# Shaping a nanobody against a Sulfurovum heat-shock protein

A loop proline lies at the heart of this site, touched by both CDR1 and CDR3 of the starting nanobody. It belongs to the target, a heat-shock protein from an unclassified Sulfurovum.

Target sequence: MLTFEEEIHKALEVLNLPPLITKADIKRQYHHEAKKHHPDIGGDALKMEEISRAYKLLMSYIDNFRYTFNHEEINRVFPELGHNDKFKL

Starting binder: EVQLVESGGGLVQPGGSLRLSCAASDYTSNILEMGWYRQAPGKGREFVAAINRDGRTAYADSVKGRFTISRDNSKNTVYLQMNSLRAEDTAVYYCAATVYRGGFEWYWGQGTQVTVSS

Folding the sequences together gives this model.
């Protein structure tokens, strides 16, 4: 039985994703992999199902993440706050 | 078209240290992330550490606090400093690089053996 951590890492592997990525990267890679394995071009239906499950799991993780907005979390997103105009809200 | 050359592996006693290096030889590619993966006998390849173009890092829980990944931007070289080595760290260590060309493409080195034994 795989832990949730193992399931997430397997989903990244199924989609050929490295670990330092954004939601947009996951979406683009899903579409890329889906095109490559689509049954209409002779792709493997089992592989396409595996790709779809991996995408669903990763998006569920991303869409259900609860932010704290503490200093550590903010600095992970905006580590170079000295750049002019890049932090305009 | 990206070629990766690893070095720095070897035999070391428990508690010892090693520093692995990986140099990318193709300067025309847009390498987005480089990292280290390892494979022990009879096991699948597992993630160890990664660093992206922005200098952000990620580590497997099993190596946090003991291993440090860094990058020399002027040389397209990444390093893995491995401290407090344990028998469980024995594996072939592979350098990996990812490039984005309509999808993520992976390039791998040939691997370097790290053996931790008394």
């Amino acid at each position: 039985m795989l832990t949730f951590e193992e399931e997430i890492h397997k989903a990244l592997e199924v989609l050929n994703l490295p670990p330092l990525i954004t939601k947009a990267d996951i979406k683009r890679q899903y579409h890329h992999e889906a095109k490559k394995h689509h049954p209409d071009i002779g792709g493997d239906a089992l592989k396409m199902e595996e790709i779809s499950r991996a995408y669903k799991l990763l998006m569920s993780y991303i869409d259900n993440f609860r932010y704290t907005f503490n200093h550590e979390e903010i600095n992970r997103v905006f580590p170079e706050l000295g750049h002019n105009d890049k932090f305009k809200l | 078209e990206v070629q990766l050359v690893e070095s720095g592996g070897g035999l070391v006693q428990p508690g010892g240290s090693l520093r692995l290096s990986c140099a990318a030889s193709d300067y025309t590619s847009n390498i987005l992330e480089m990292g280290w993966y390892r494979q022990a006998p009879g096991k699948g390849r597992e993630f160890v550490a990664a660093i992206n173009r922005d200098g952000r890092t990620a580590y497997a829980d099993s190596v946090k606090g003991r291993f440090t990944i860094s990058r020399d931007n002027s040389k397209n070289t990444v390093y893995l400093q491995m401290n407090s080595l344990r028998a469980e760290d024995t594996a072939v260590y592979y350098c990996a690089a990812t490039v984005y060309r309509g999808g993520f493409e992976w390039y791998w080195g040939q691997g370097t053996q790290v053996t931790v034994s008394s």

That proline is P18, numbering each chain sequentially rather than by an antibody scheme. All structures and binding effects here are computed, not measured, and may be mistaken. Each round modifies the incumbent, the best design so far.

## 1. T98Y/F104P

Problem: Should T98Y/F104P, in CDR3, bind worse than the starting design?

Solution: Yes, it is predicted to bind worse. Binder T98 rests on target P18, while F104 covers target L17, P18, D25 and Q29 and hydrogen-bonds through its backbone to Q29. Proline lacks both the aromatic ring and a backbone NH, which may matter, but the variant cannot be placed reliably.

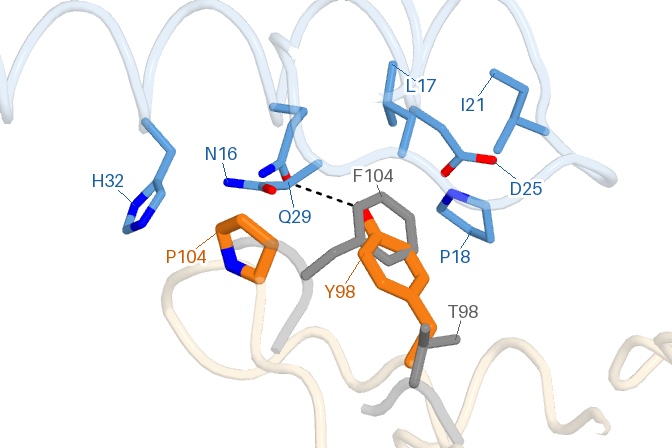
F104P and T98Y near target P18, D25 and Q29, with old side chains gray, new ones orange and target residues blue. Throughout, dashed lines are the polar contacts of just the one model drawn; some don't hold up in repeat predictions, and the text doesn't count them.

## 2. A50V/W106Y

Problem: Does A50V/W106Y strengthen binding?

Solution: No, predicted binding gets weaker. Binder A50 in CDR2 grazes target P19 and L20, while W106 in CDR3 lies against target N16, L17 and P18 and hydrogen-bonds to the N16 backbone. Tyrosine may cover this loop less well, though no dependable pose shows it.

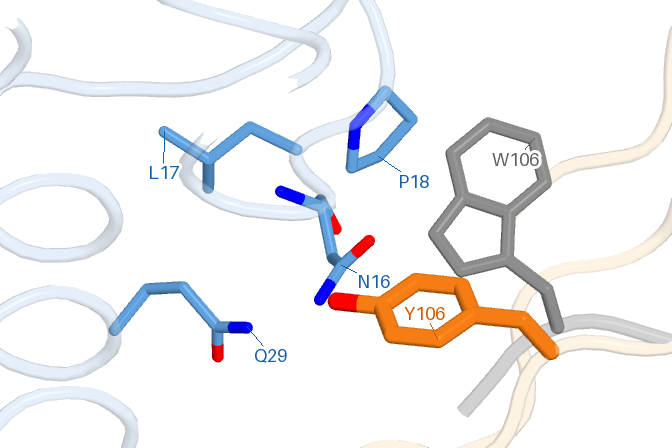
W106Y, laid onto the earlier pose, beside target N16, L17 and P18.

## 3. T98L/G102D

Problem: Would T98L/G102D hurt how the binder sticks?

Solution: Yes, it is predicted to hurt. Leucine adds bulk where binder T98 meets target P18, and aspartate replaces a glycine whose backbone hydrogen-bonds to target H32. Crowding or lost flexibility could be responsible, but the new contacts are uncertain.

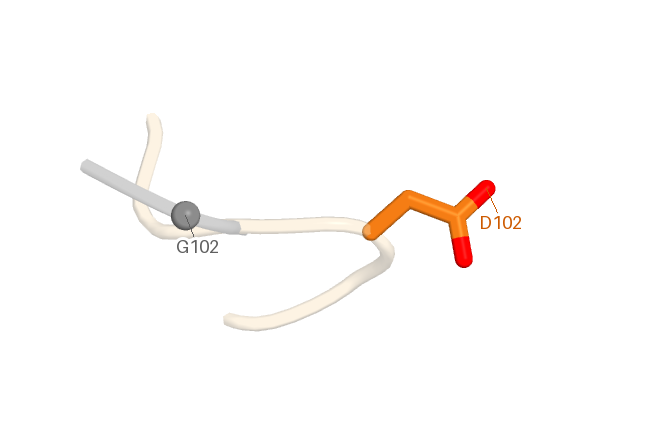
G102D, laid onto the earlier pose, with no target residue close enough to draw.

## 4. E33F/R56S

Problem: What consequence does E33F/R56S have for binding?

Solution: Predicted binding is about unchanged, so the incumbent stays. In a shifted pose, binder F33 in CDR1 still meets target P18 and P19 but loses glutamate's packing and hydrogen bond with L20. Binder S56 in CDR2 only brushes L20, giving up target R76, V77 and P79. The contacts do not explain why these losses cost so little.

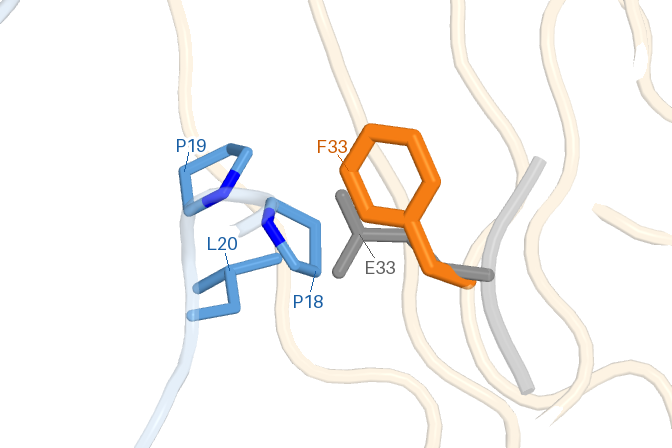
E33F beside target P18, P19 and L20.

## 5. R56I/Y100F

Problem: Consider R56I/Y100F. Does it raise, lower or preserve binding?

Solution: It raises predicted binding greatly and becomes the incumbent. Binder I56 trades arginine's hydrogen bonds to the target R76 and V77 backbone for packing on R76, keeping P79. Binder F100, like tyrosine, leans on target R28.

Elsewhere, the binder's T57 backbone gains a hydrogen bond to target R76, and W106 exchanges packing on target N16 for another hydrogen bond. Isoleucine may suit the nonpolar stem of R76 while removing a like charge, but neither substitution is tested alone.

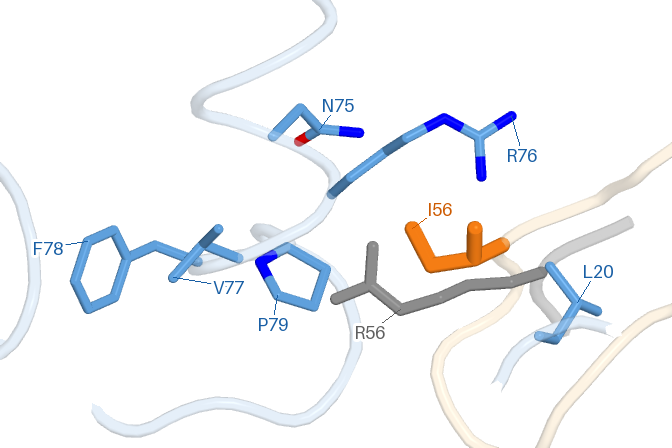
R56I among target L20, R76, V77 and P79.

## 6. T57L/W106S

Problem: How does T57L/W106S fare compared with the incumbent?

Solution: It fares worse in the prediction. Binder L57 keeps the backbone bond to target R76. Binder S106 still meets target N16 but loses P18, and F100 leaves target R28. A new salt bridge from binder R45 to target E13, and F47 packing on target H9, apparently cannot compensate.

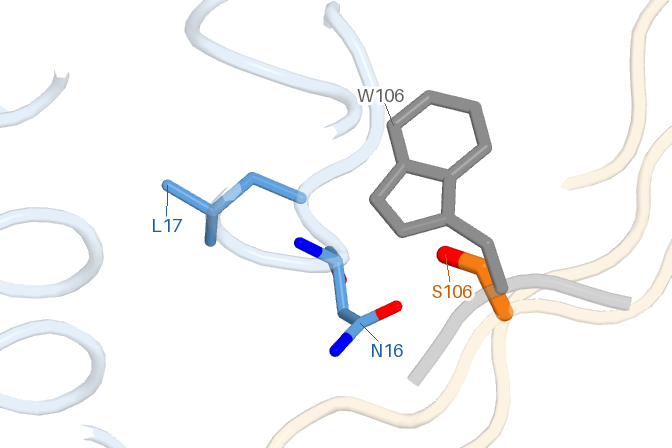
W106S beside target N16 and L17, with the old binder laid onto the new pose.

## 7. G102Y/F104L

Problem: Should G102Y/F104L bind worse than the incumbent?

Solution: Yes, weaker binding is expected. Binder Y102 loses glycine's backbone bond to target H32. Binder L104 retains target P18 and the Q29 hydrogen bond but sheds its other packing. The pose shifts, bringing binder F100 onto target D25 and Q29 and bonding the R101 backbone to target R28, seemingly without repaying the losses.

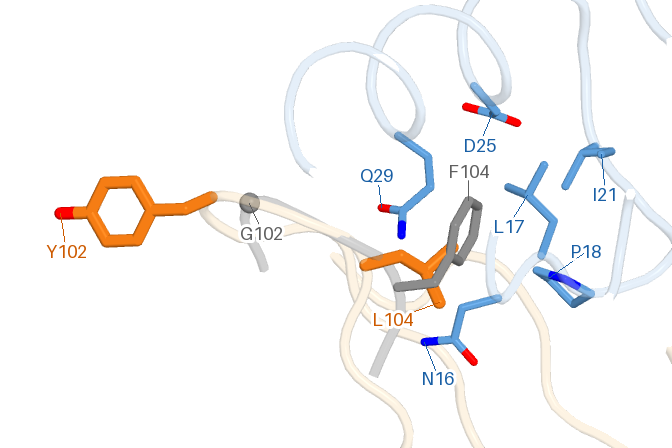
F104L and G102Y with target L17, P18, D25 and Q29.

## 8. G103Y/F104P

Problem: Does G103Y/F104P strengthen binding?

Solution: No, computed binding gets far weaker, and no reliable pose emerges. Binder G103 only skims target Q29 and H32, next to the well-packed F104. A bulky ring followed by proline may distort CDR3. Both F104P variants lose, though each carries another substitution.

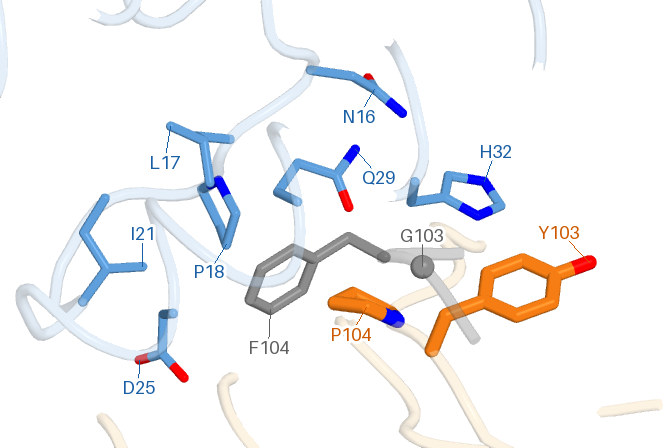
F104P and G103Y, laid onto the earlier pose, near target P18, Q29 and H32.

## 9. D54G/A58L

Problem: Would D54G/A58L, in CDR2, hurt binding?

Solution: Yes, it is predicted to hurt badly. Binder D54 rests on target P79, and A58 on target L20. Glycine removes the first side chain and leucine may overfill the space of the second, but without a trustworthy pose this is inference.

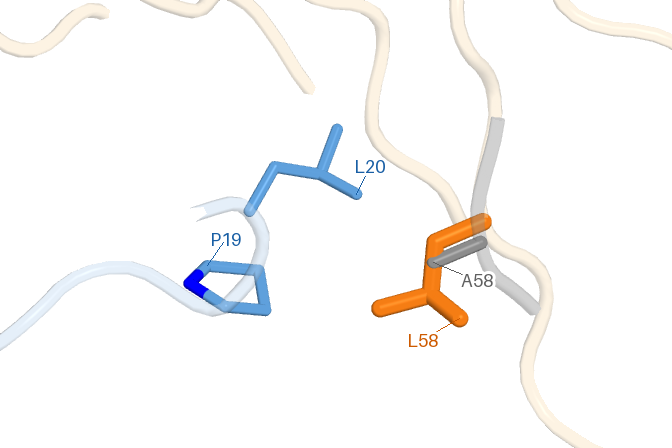
A58L beside target P19 and L20.

## 10. E33W/A58L

Problem: What does E33W/A58L do to binding?

Solution: Modelled binding becomes far weaker, with no clear placement. Binder E33 lies along target P18, P19 and L20, and A58 also meets L20, so enlarging both may crowd this loop. A58L recurs from round 9, making it a suspect without isolating it.

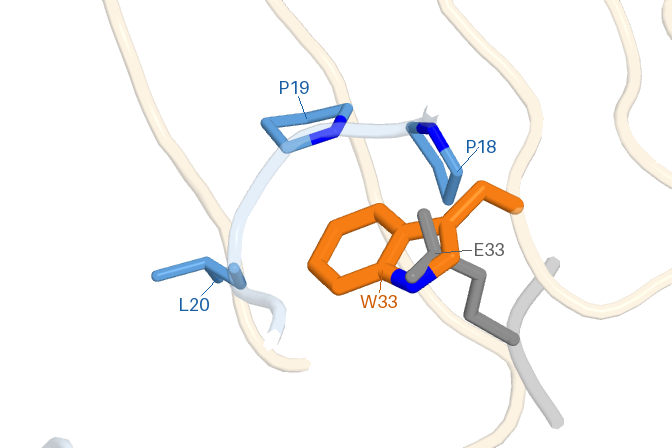
E33W beside target P18, P19 and L20.

## 11. I56V/T98Y

Problem: Consider I56V/T98Y. Does it raise, lower or preserve binding?

Solution: It lowers predicted binding sharply and leaves the pose unresolved. Valine shortens the binder side chain that reaches target R76 and P79, while tyrosine adds a ring at target P18. Alongside rounds 1 and 3, this suggests that binder position 98 tolerates bulk poorly.

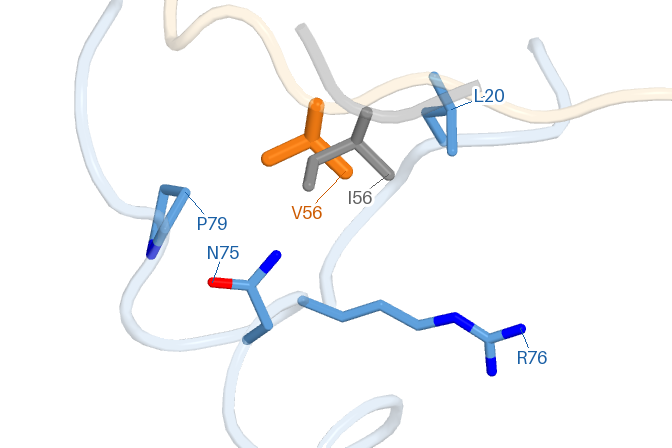
I56V near target L20, R76 and P79.

## 12. F100W/F104V

Problem: How does F100W/F104V fare against the target?

Solution: It is predicted to fare better and becomes the incumbent. Binder W100 spreads from target R28 onto D25 and Q29. Binder V104 gives up target L17, P18 and D25, keeps Q29 and adds a backbone hydrogen bond to N16. The smaller valine may make room for tryptophan on this helix.

Binder L32 now reaches target P18, E33 leaves target P19, and the bond to target H32 passes from binder G102 to G103.

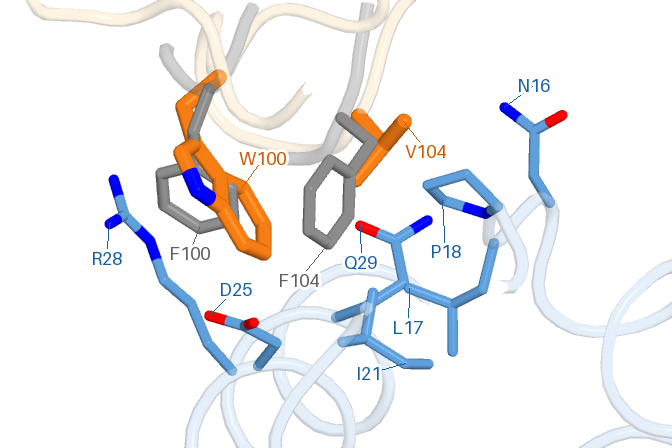
F104V and F100W with target N16, D25, R28 and Q29.

## 13. T98M/W100R

Problem: Should T98M/W100R bind worse than the incumbent?

Solution: Yes, far worse by prediction. Binder M98 still touches target P18. Binder R100 replaces tryptophan's packing with a salt bridge to target D25, but sits near the likewise positive R28. Binder L32 and A50 also lose target P18 and L20, respectively. Repulsion and lost packing plausibly outweigh the bridge.

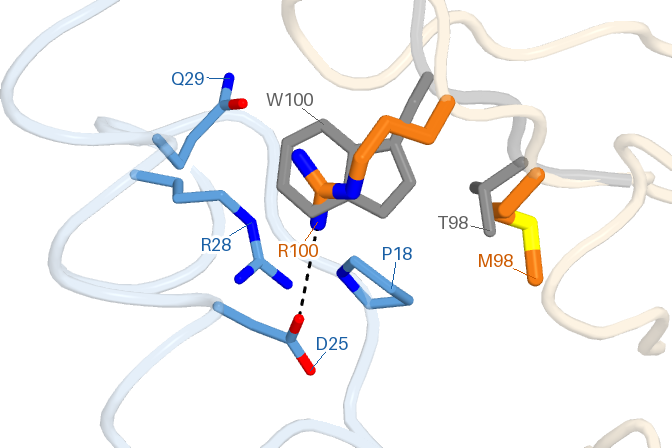
W100R and T98M with target P18, D25 and R28.

## 14. L32F/E33Q

Problem: Does L32F/E33Q, in CDR1, strengthen binding?

Solution: Yes, it strengthens predicted binding and is carried forward. Binder F32 sits on target P18, as leucine does. Binder Q33 keeps target P18 and L20, but its hydrogen bond moves from the L20 backbone to that of P19, and binder A50 leaves L20. Aromatic rings pack well on proline, and glutamine can donate to a backbone carbonyl, so either substitution could help.

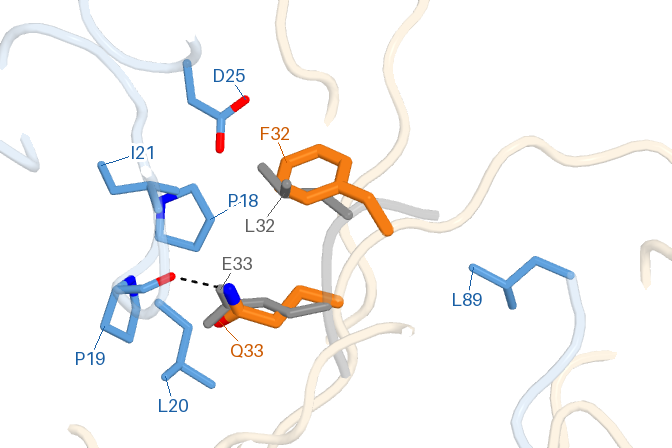
E33Q and L32F around target P18, P19 and L20.

## 15. I31L/A58Y

Problem: Would I31L/A58Y hurt how the binder sticks?

Solution: Yes, it is expected to hurt. Binder position 31 has no steady contact either way. Binder Y58 adds target P19 to L20, while F32 gains target I21 and D25, and N52 gains target L20. However, binder Q33 loses L20, and both I56 and T57 lose target R76. Tyrosine may wedge CDR2 away from more useful contacts.

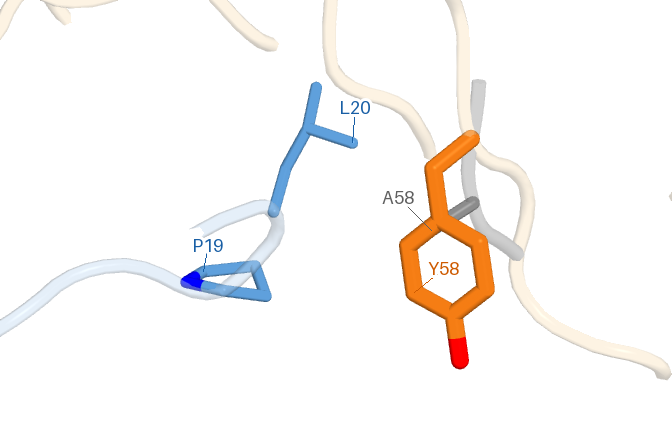
A58Y beside target P19 and L20.

## 16. I56E/W100Y

Problem: What consequence does I56E/W100Y have for binding?

Solution: Computed binding becomes weaker. Binder E56 loses target P79 and scarcely reaches R76, despite their opposite charges. Binder Y100 keeps target R28 and hydrogen-bonds to D25, but no longer packs against D25 or Q29. The pose shifts, and the backbone bonds from binder T57 and G103 to target R76 and H32 disappear. Polar groups seem a poor exchange for packing here.

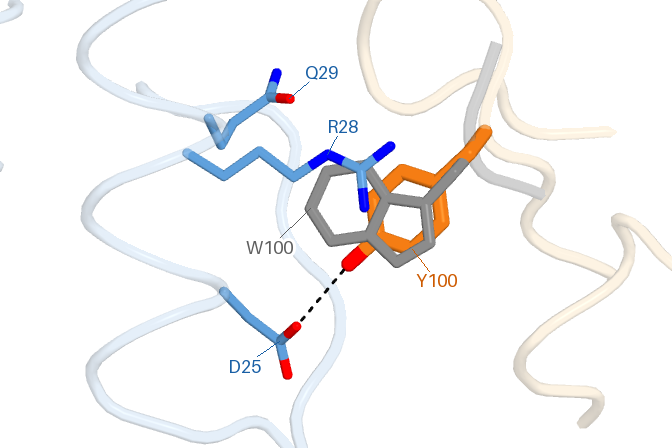
W100Y beside target D25, R28 and Q29.

## What the target wants

The best design comes from round 14. It carries L32F/E33Q/R56I/Y100W/F104V, has a confidently modelled interface and is predicted to bind far better than the start.

Final binder: EVQLVESGGGLVQPGGSLRLSCAASDYTSNIFQMGWYRQAPGKGREFVAAINRDGITAYADSVKGRFTISRDNSKNTVYLQMNSLRAEDTAVYYCAATVWRGGVEWYWGQGTQVTVSS

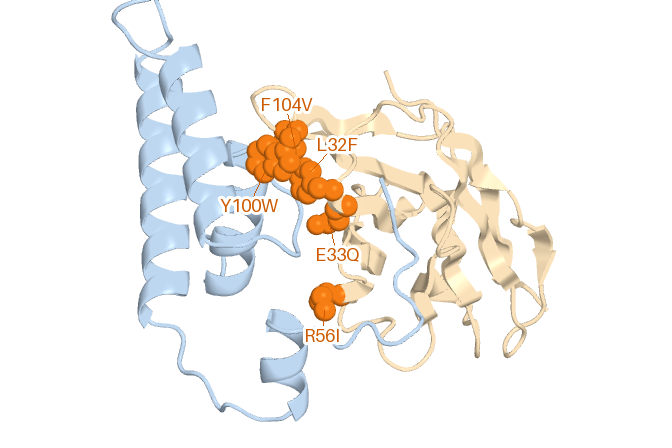
The final complex, with the target pale blue, the binder pale orange and side chains that differ from the start as orange spheres.

Around the target loop from N16 to L20, the predictions favor a binder with aromatic F32 and W106, a neutral amide at Q33, and small T98 and A58. Against the target helix bearing D25, R28 and Q29, they favor broad W100 paired with compact V104, keeping glycines at 102 and 103. At target R76 and P79, they favor nonpolar I56 beside the T57 backbone bond.

They disfavor binders with bulk at 58 or 98, proline at 104, a smaller residue at 106, or charges such as R100 and E56 in place of packing. Because substitutions always come in pairs here, each single-position preference remains an inference.